The target is OLC1v1007935C1, from Oldenlandia corymbosa var. corymbosa.

Target sequence: MTCFTPNSVTITLILIIRLWCGFVNSTPNTTIDKEVCSGGTYLAGDPYTNSVAYVLDEVMINTPYSPGYQYGVFSPFLNSPALGFGGCAQFLSPLECSSCMVAAFNEVLKRCCGYVSGAVILTDCSIGYKDIEPDL

Starting minibinder: FDYKRKIFEEKGKDGIIERLVLPVPSDEARKKYEKEFEEVEEKFEKFFEERGEEFFKNFVDDEDPAFKELKKLYEEFLKIALKV

Predicted structure:
């Protein structure tokens, strides 16, 4: 059983309690329901790499604290812009939502690496990114 | 010389519309085109009220009408922000 928080005396005590007691309602369902990678591909040196990283980080971090457990963000870069989004099931606590979003984040990066758009839908949460090049 | 930040100098609370974070335009653009930004931001709020759930369900579909509408709002926002 793996513990979540690093480098603190209080973290160590929490770890011991969790290992001893077990948790009935603290684990989100991160079973993969759907994965989609779409559009063209981009190379690791492409500025779009920064846009994807930005929006996925923002979504992962902020979804647990967003009204309705839904969060979207446009990257701030004019060059190669991306749109990120995500959500959690309403019955999750913020901690469970955060744990689920970390799993979704890791999965979308693993599965859709190099695609301009990608989304992962887990049972209890989802994350995705999409290119949004404007027609100006 | 970082022209990538000309209209997105800060990520801040001012760029947040419920459930969607917009890029933050420059102070010059925000001051000069305050009413235009307010109108577009109201459209974003209405979009999420009416179509947000549809958009999140159908995200993977590039031809989804909700995505196309969101992209047009983003373009409208950028056209205002780039006037300066």
């Amino acid at each position: 059983m793996t513990c979540f928080t690093p480098n603190s005396v209080t973290i160590t005590l929490i770890l011991i309690i969790r290992l001893w007691c077990g948790f009935v309602n603290s684990t989100p369902n991160t079973t993969i329901d759907k994965e989609v990678c779409s559009g063209g591909t981009y190379l690791a040196g492409d500025p779009y790499t920064n846009s994807v990283a930005y929006v996925l980080d923002e979504v992962m971090i902020n979804t647990p604290y967003s009204p309705g457990y839904q969060y979207g963000v446009f990257s701030p870069f004019l060059n190669s812009p991306a749109l990120g989004f995500g959500g959690c099931a309403q019955f999750l606590s913020p901690l469970e939502c955060s744990s689920c979003m970390v799993a979704a984040f890791n999965e979308v990066l693993k599965r859709c690496c190099g695609y301009v758009s990608g989304a992962v839908i887990l049972t209890d949460c989802s994350i995705g990114y999409k290119d949004i090049e404007p027609d100006l | 010389f970082d022209y990538k930040r000309k209209i997105f100098e800060e990520k801040g609370k001012d760029g947040i519309i419920e459930r969607l974070v917009l890029p933050v335009p420059s102070d010059e653009a925000r001051k000069k085109y305050e009413k235009e930004f307010e109108e577009v931001e109201e459209k974003f709020e209405k979009f999420f009220e009416e179509r947000g759930e549809e958009f999140f369900k159908n995200f993977v579909d590039d031809e989804d009408p909700a995505f196309k509408e969101l992209k047009k709002l983003y373009e409208e926002f950028l056209k205002i922000a780039l006037k300066v």

All structures and binding outcomes described here were computed, and none was measured in an assay.

## Mutant 1

Following K11->D/R19->S/F67->E, the binder was predicted to bind as strongly as the starting design, which remained the current lead. D11 gave up a salt bridge with target E58, and S19 lost a hydrogen bond to target Q70 but kept its backbone pairing with G72. E67 traded packing against target I132 for a salt bridge with K130, which may have offset the losses.

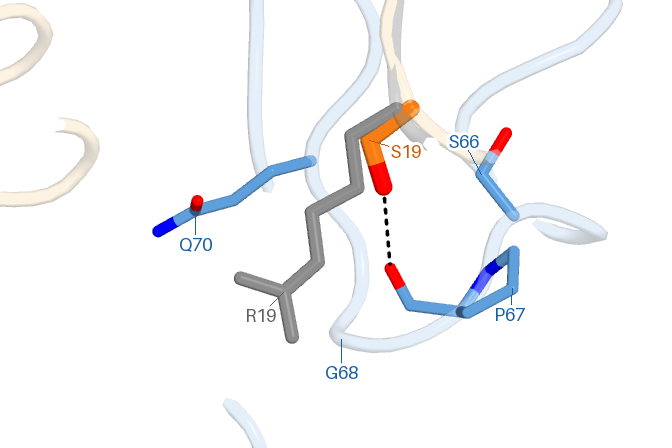
R19->S near target S66, P67, G68 and Q70, with the old side chain gray, the new one orange and target residues blue. Throughout, dashed lines are the polar contacts of just the one model drawn; the description keeps to bonds found in a majority of the models.

## Mutant 2

Carrying K4->E/E75->I/L82->F, the binder formed a much weaker predicted interaction than the current lead. E75 had lain against target P134 and D135 and hydrogen-bonded to the D135 backbone, whereas I75 only grazed E133. Position 4 had made little contact, and F82 still met target L78, so losing the polar anchor at 75 was the likeliest cause.

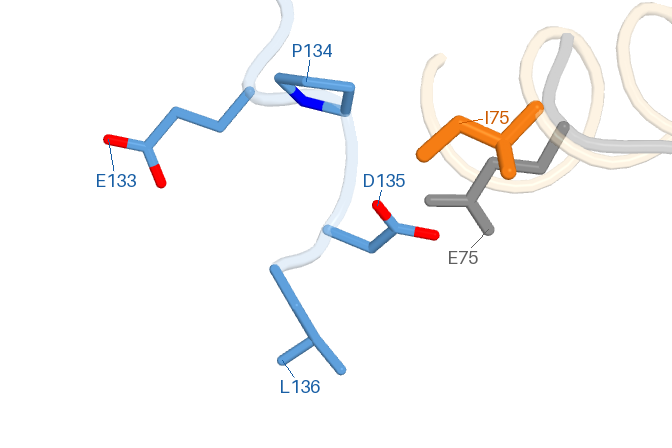
E75->I beside target E133, P134, D135 and L136.

## Mutant 3

The P23->N/Y74->F mutations boosted predicted affinity, and this mutant became the current lead. Proline 23, in the binder's second strand, had simply rested against target F74. Asparagine, which can donate hydrogen bonds, bonded to target Y54 and the F74 backbone while contacting P76.

In the second helix, binder F74 kept the tyrosine's contacts with target F74 and I132 and exchanged P134 for P81, a nonpolar setting suited to a ring without a hydroxyl. Binder R5 also gained a hydrogen bond to target Y71. Either mutation could have supplied the improvement.

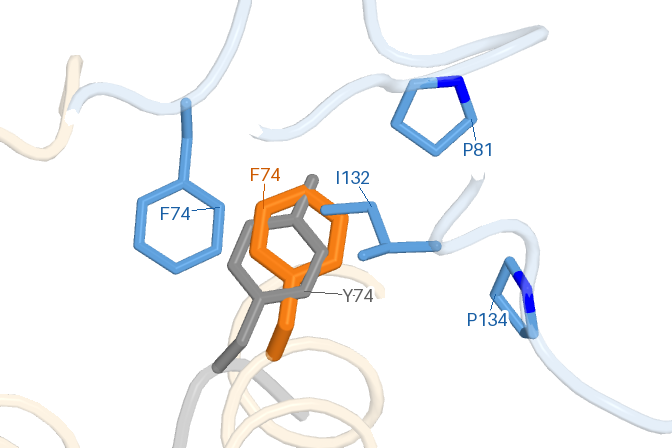
Binder Y74->F among target F74, P81, I132 and P134.

## Mutant 4

Our model suggested that F55->Y/F67->W severely hindered recognition of the target. No reliable bound arrangement emerged. Both phenylalanines had contacted target L83, and F67 also met K130 and I132. Since glutamate had been tolerated at 67, the trouble may have been tryptophan's bulk or a hydroxyl entering nonpolar surroundings at 55.

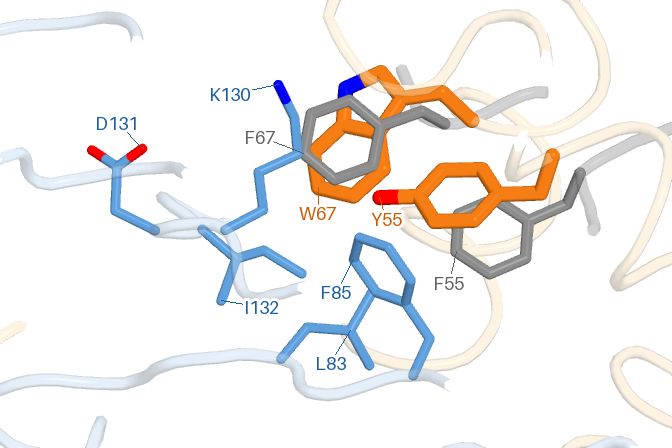
F67->W and F55->Y with target L83, F85, K130, D131 and I132.

## Mutant 5

The predicted effect of E18->D/F56->N was weaker binding. The shorter D18 no longer reached target Q70. F56 had lain against target Q70 and Y71, while N56 hydrogen-bonded to Q70 and touched F85 as the binder moved. The new polar contact apparently did not repay the lost packing.

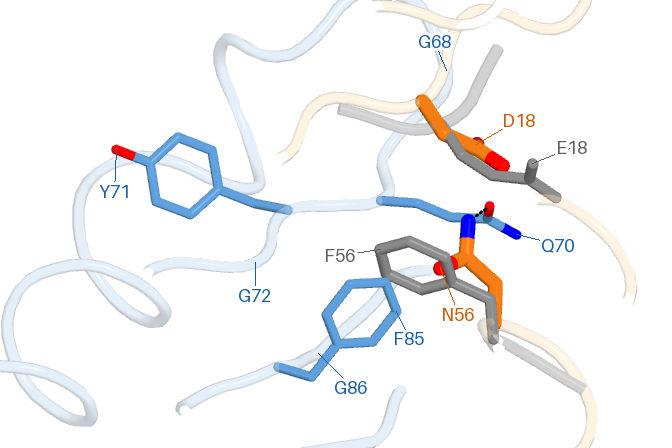
F56->N and E18->D near target Q70, Y71, G72 and F85.

## Mutant 6

On this prediction, F1->L/F74->G would make binding much weaker. F1 had only brushed target L78, but binder F74 had nestled among target F74, P81 and I132. Glycine left almost none of that contact, and the binder docked differently. Removing the ring probably opened a cavity and may also have loosened the helix.

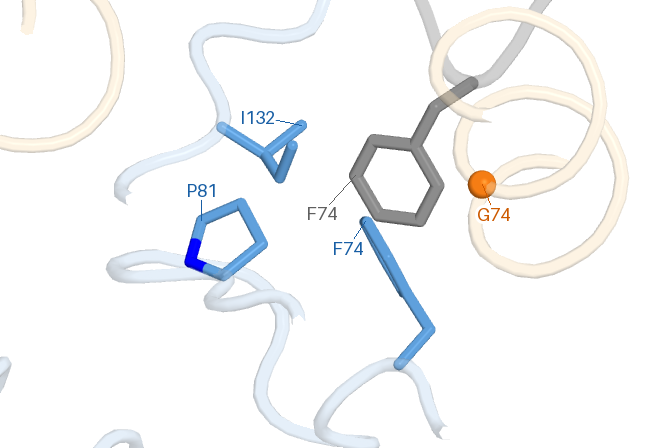
Binder F74->G facing target F74, P81 and I132.

## Mutant 7

Following R19->L/F74->S/L78->S, the binder was predicted to bind far more weakly and could not be placed with confidence. R19 had lain along target P67 and Y71. Binder F74 and L78 had together covered target F74, L78, P81, I132 and P134, a largely hydrophobic surface that small, polar serines would cover poorly.

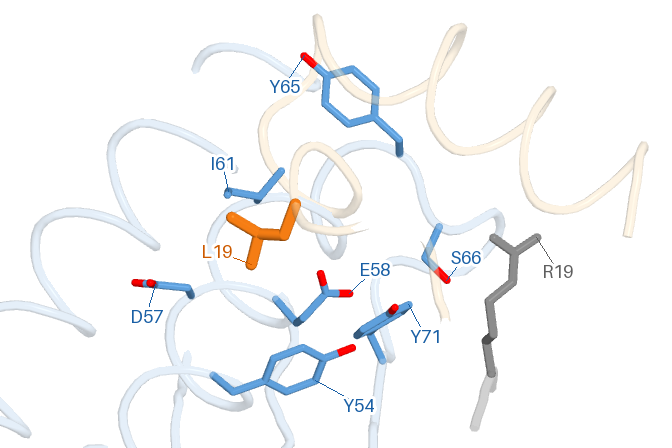
R19->L, laid onto the earlier design's pose, near target Y54, E58, S66 and Y71.

## Mutant 8

Carrying L20->A/V21->Y/E75->R, the binder had a far weaker computed interaction than the current lead, with no dependable docking. L20 had covered target G72 and F74, while V21 contacted Y71 and V73 and paired its backbone with G72 and F74. Shrinking one side chain and enlarging its neighbour plausibly upset this strand pairing. R75 might have complemented target D135, but no benefit was apparent.

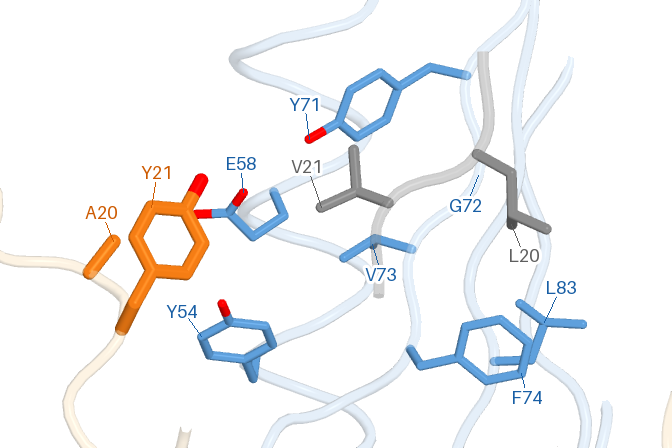
V21->Y and L20->A, laid onto the earlier design's pose, with target Y71, G72, V73 and F74.

## Mutant 9

The R5->P/F59->Y mutations badly compromised predicted affinity. P5 lost the arginine's salt bridge with target E58 and hydrogen bond to Y71, and proline also fits poorly in strands. In a changed binding mode, loop residue Y59 met target V36 and A119 but lacked the phenylalanine's contact with F85 and backbone bond to K130. Either loss could have mattered.

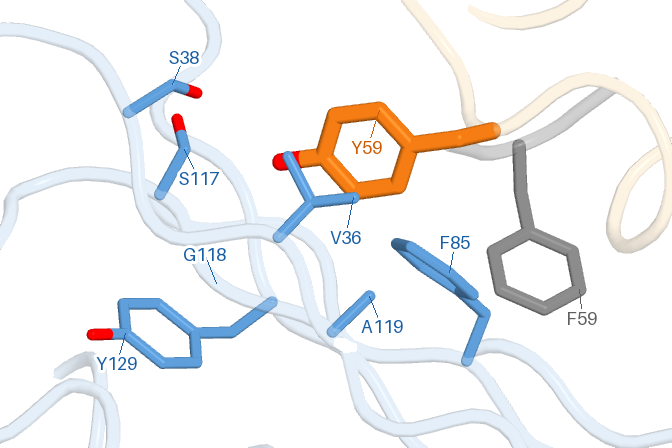
F59->Y near target V36, S38, F85 and A119.

## Mutant 10

Our model suggested that I16->L/E75->V greatly hindered recognition. The binder adopted another orientation, in which L16 had left target G68 and Q90. V75 still touched target P134 but lost the hydrogen bond to the D135 backbone. Removing glutamate's negative charge near D135 was evidently not enough to compensate.

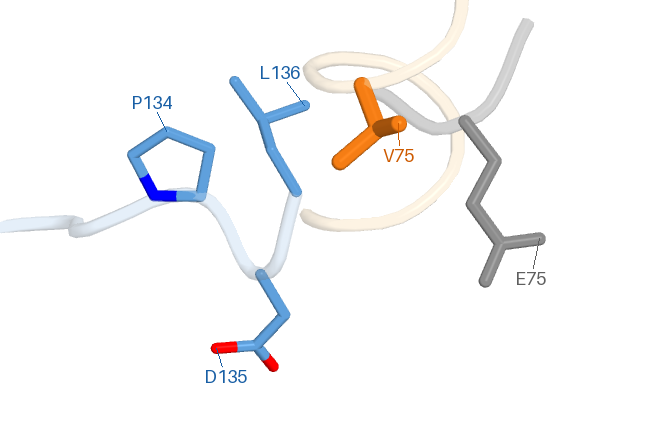
E75->V beside target P134, D135 and L136, with the old binder laid onto the new pose.

## Mutant 11

The expected effect of F74->L/E75->Q was much weaker binding, and the model settled on no convincing complex. Leucine kept position 74 hydrophobic but lacked the flat ring that had met target F74, P81 and I132. Glutamine kept the length of E75 without its charge. Even conservative changes seemed costly here, at least in combination.

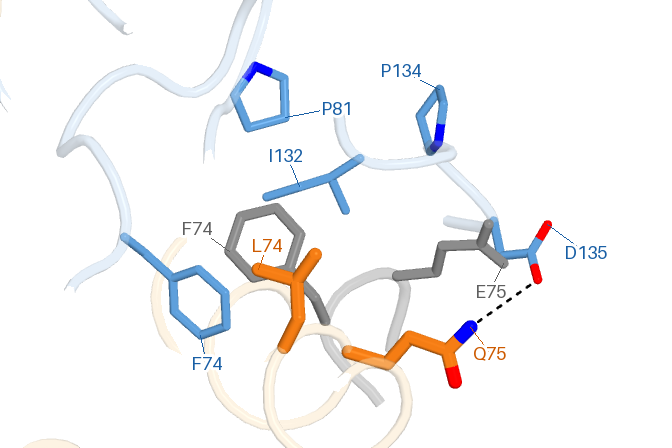
Binder F74->L and E75->Q with target F74, P81, I132, P134 and D135.

## Mutant 12

On this prediction, R5->L/F44->L/L70->R would make binding far weaker. The binder's placement became uncertain. Binder F44 and L70, from separate helices, had both pressed against target F74, so the mutations probably put a smaller side chain and a charge beside that ring. L5 also could not reproduce arginine's polar bonds to target E58 and Y71.

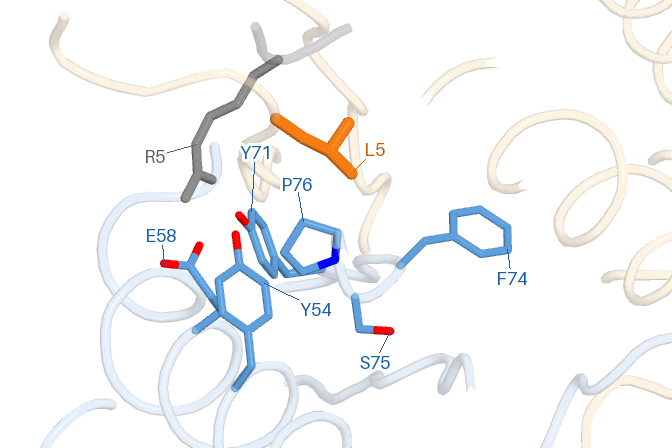
R5->L, laid onto the earlier design's pose, near target Y54, E58 and Y71.

## Mutant 13

Following L20->Y/F56->L/F59->L, the binder was predicted to bind much more weakly. Y20 lost the leucine's hold on target G72 and F74, perhaps because it did not fit. As the binder slid, L56 moved from target Q70 and Y71 to F85 and S126. L59 stayed against target F85 and A119 but lost the backbone bond to K130, and binder R5 lost its polar partners.

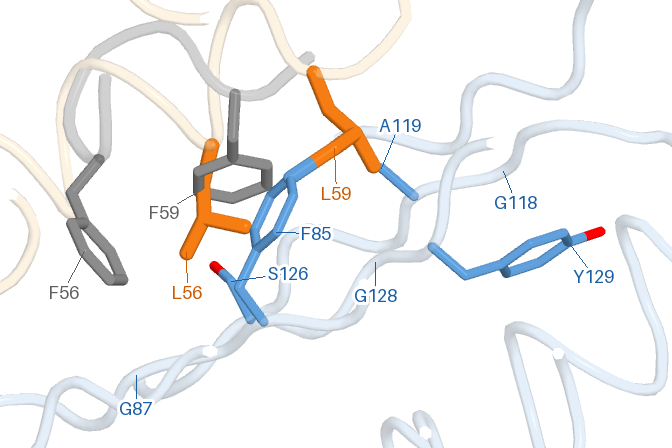
F59->L and F56->L near target F85, G118, A119 and S126.

## Mutant 14

Carrying R5->I/R19->H/D62->E, the binder formed a much weaker modelled interaction than the current lead and sat differently on the target. I5 made no lasting contact, and H19 touched target Y71 without the backbone pairing to Q70 and G72. D62 had hydrogen-bonded to target S38 and formed a salt bridge with K130. The longer E62 instead lay near target D131, where repulsion would be expected.

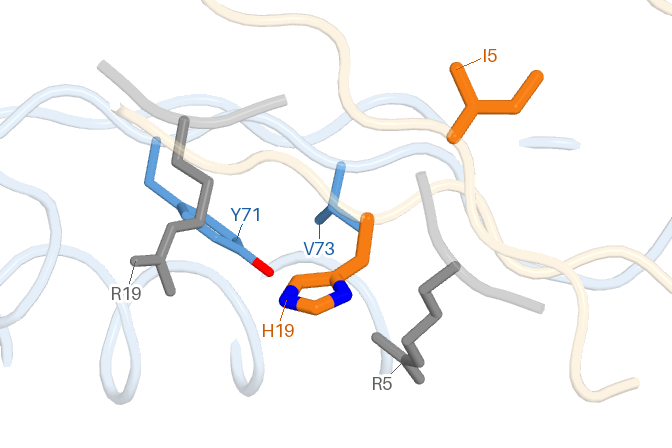
R19->H and R5->I with target Y71 and V73, the old binder laid onto the new pose.

## Mutant 15

The Y3->F/D61->S/D62->V mutations sharply compromised predicted affinity. F3 lacked the hydroxyl for bonding to the backbone of target P76, and V62 could not replace the aspartate's bonds to S38 and K130. Position 61 remained marginal. The binder also moved, detaching its R5 from target E58 and Y71, so the cost probably reflected several losses.

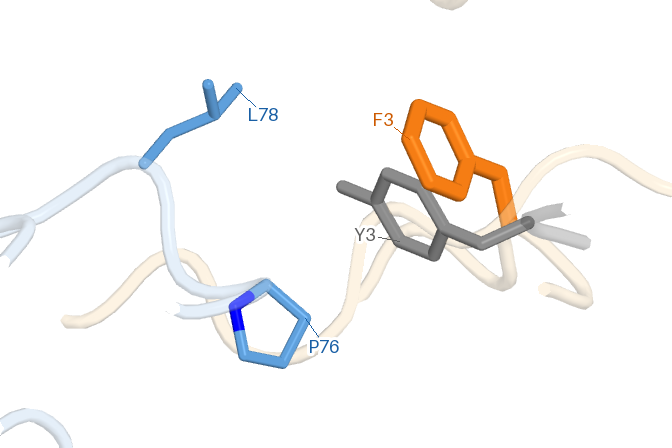
Y3->F beside target P76 and L78.

## Mutant 16

Our model suggested that E18->D/N23->Y had little effect on recognition, and the current lead was retained. D18 kept contact with target Q70 this time, hinting that F56->N had been the larger problem in mutant 5. Y23 lost the bond to the target F74 backbone but hydrogen-bonded to Y54 and E58 and lay against Y54, V73 and P76. These gains may have balanced the loss of binder R5's salt bridge and Y3's hydrogen bond.

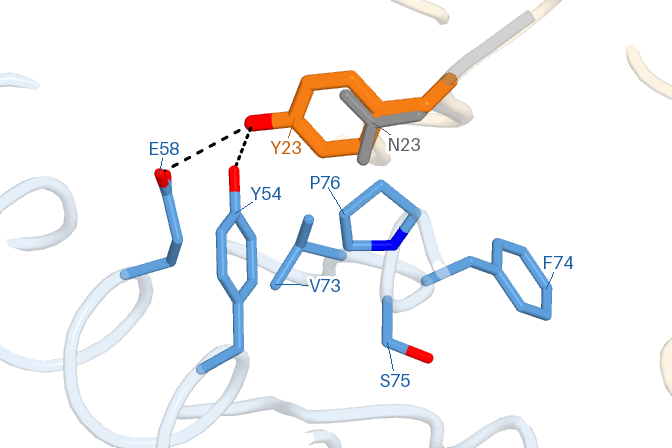
N23->Y among target Y54, E58, V73, F74 and P76.

## Mutant 17

The computed effect of R5->Q/F44->D/L82->M was much weaker binding, with no trustworthy bound structure. D44 put a carboxylate where a phenyl ring had met target F74, probably a costly charge to bury. Q5 could not form a salt bridge with target E58. Methionine at 82, where leucine had contacted target L78, looked the mildest change.

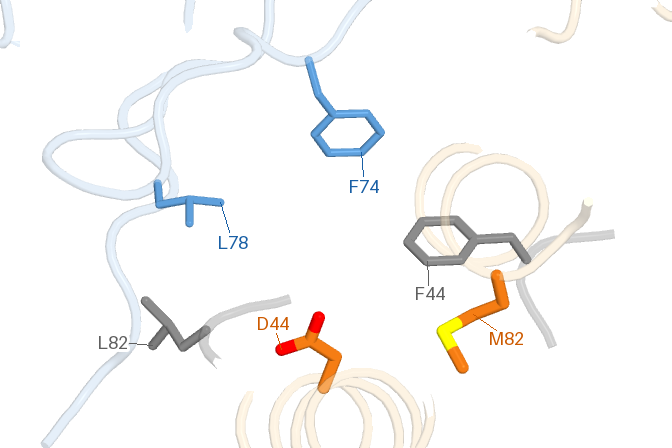
F44->D and L82->M, laid onto the earlier design's pose, with target F74 and L78.

## Mutant 18

On this prediction, K4->R/E18->Y/E63->N would make binding much stronger, and this mutant became the current lead. Y18 lay against target Q70 as glutamate had, perhaps offering a broader surface and better strand propensity. Positions 4 and 63 made no sustained target contact before or after, and binder F67 lost touch with target L83. The contacts did not explain so large a gain, and no single mutation could be credited.

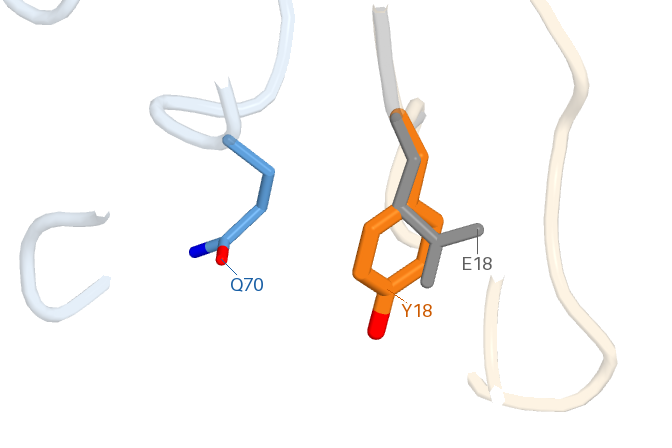
E18->Y beside target Q70.

## Mutant 19

Following I17->E/L82->K, the binder was predicted to bind far more weakly than the current lead. I17 had rested against target P67. E17 hydrogen-bonded to target S66 and took over the backbone pairing with Q70 and G72, while binder R19 moved along to target F74, suggesting that the strand had slipped out of register. Binder R5 lost its bonds, and K82 only skimmed target L78, which leucine had covered.

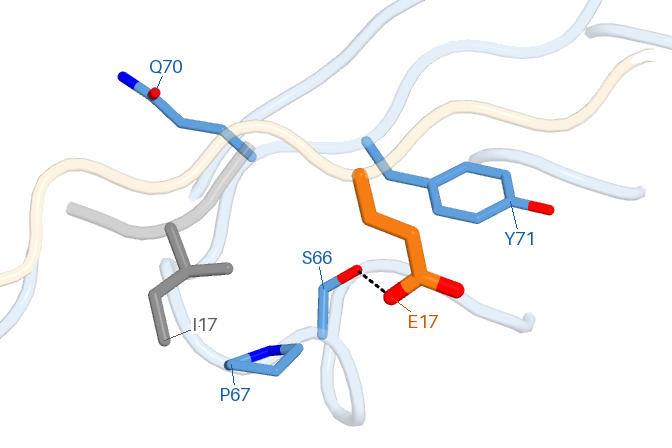
I17->E near target S66, P67, Q70 and Y71, with the old binder laid onto the new pose.

## What the target wants from a binder

The best design was mutant 18, which carried K4->R/E18->Y/P23->N/E63->N/Y74->F relative to the start. It had a confidently modelled interface and much stronger predicted binding.

Final sequence: FDYRRKIFEEKGKDGIIYRLVLNVPSDEARKKYEKEFEEVEEKFEKFFEERGEEFFKNFVDDNDPAFKELKKLFEEFLKIALKV

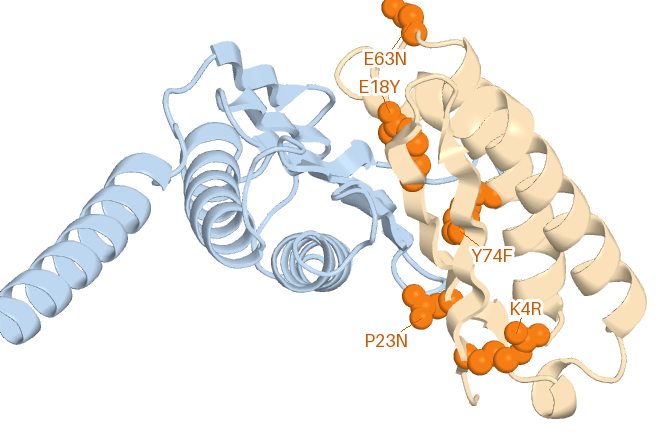
The whole final complex, with the target pale blue, the binder pale orange and side chains that differ from the start as orange spheres.

Because mutations came in groups, the preferences at individual positions remained inferences. The predictions favored a binder strand whose residues 19 and 21 paired with the backbone of target Q70, G72 and F74, with aliphatic side chains at 16, 17, 20 and 21. The best design had tyrosine at 18, and either asparagine or tyrosine at 23 could hydrogen-bond to target Y54.

They also favored hydrophobic cover around target F74, supplied by binder L20, L22, F44, L70 and an aromatic ring at 74. Binder L78 and L82 extended this cover to target L78, while phenylalanines at 55, 56 and 59 met target L83, Y71 and F85, respectively. The preferred polar anchors were binder R5 near target E58 and Y71, D62 near S38 and K130, and E75 near P134 and D135.

The predictions argued against shrinking or charging the side chains around target F74, placing tyrosine at 20 or 21, and replacing those polar anchors. New hydrogen bonds seemed a poor trade when they came with lost packing or a displaced strand.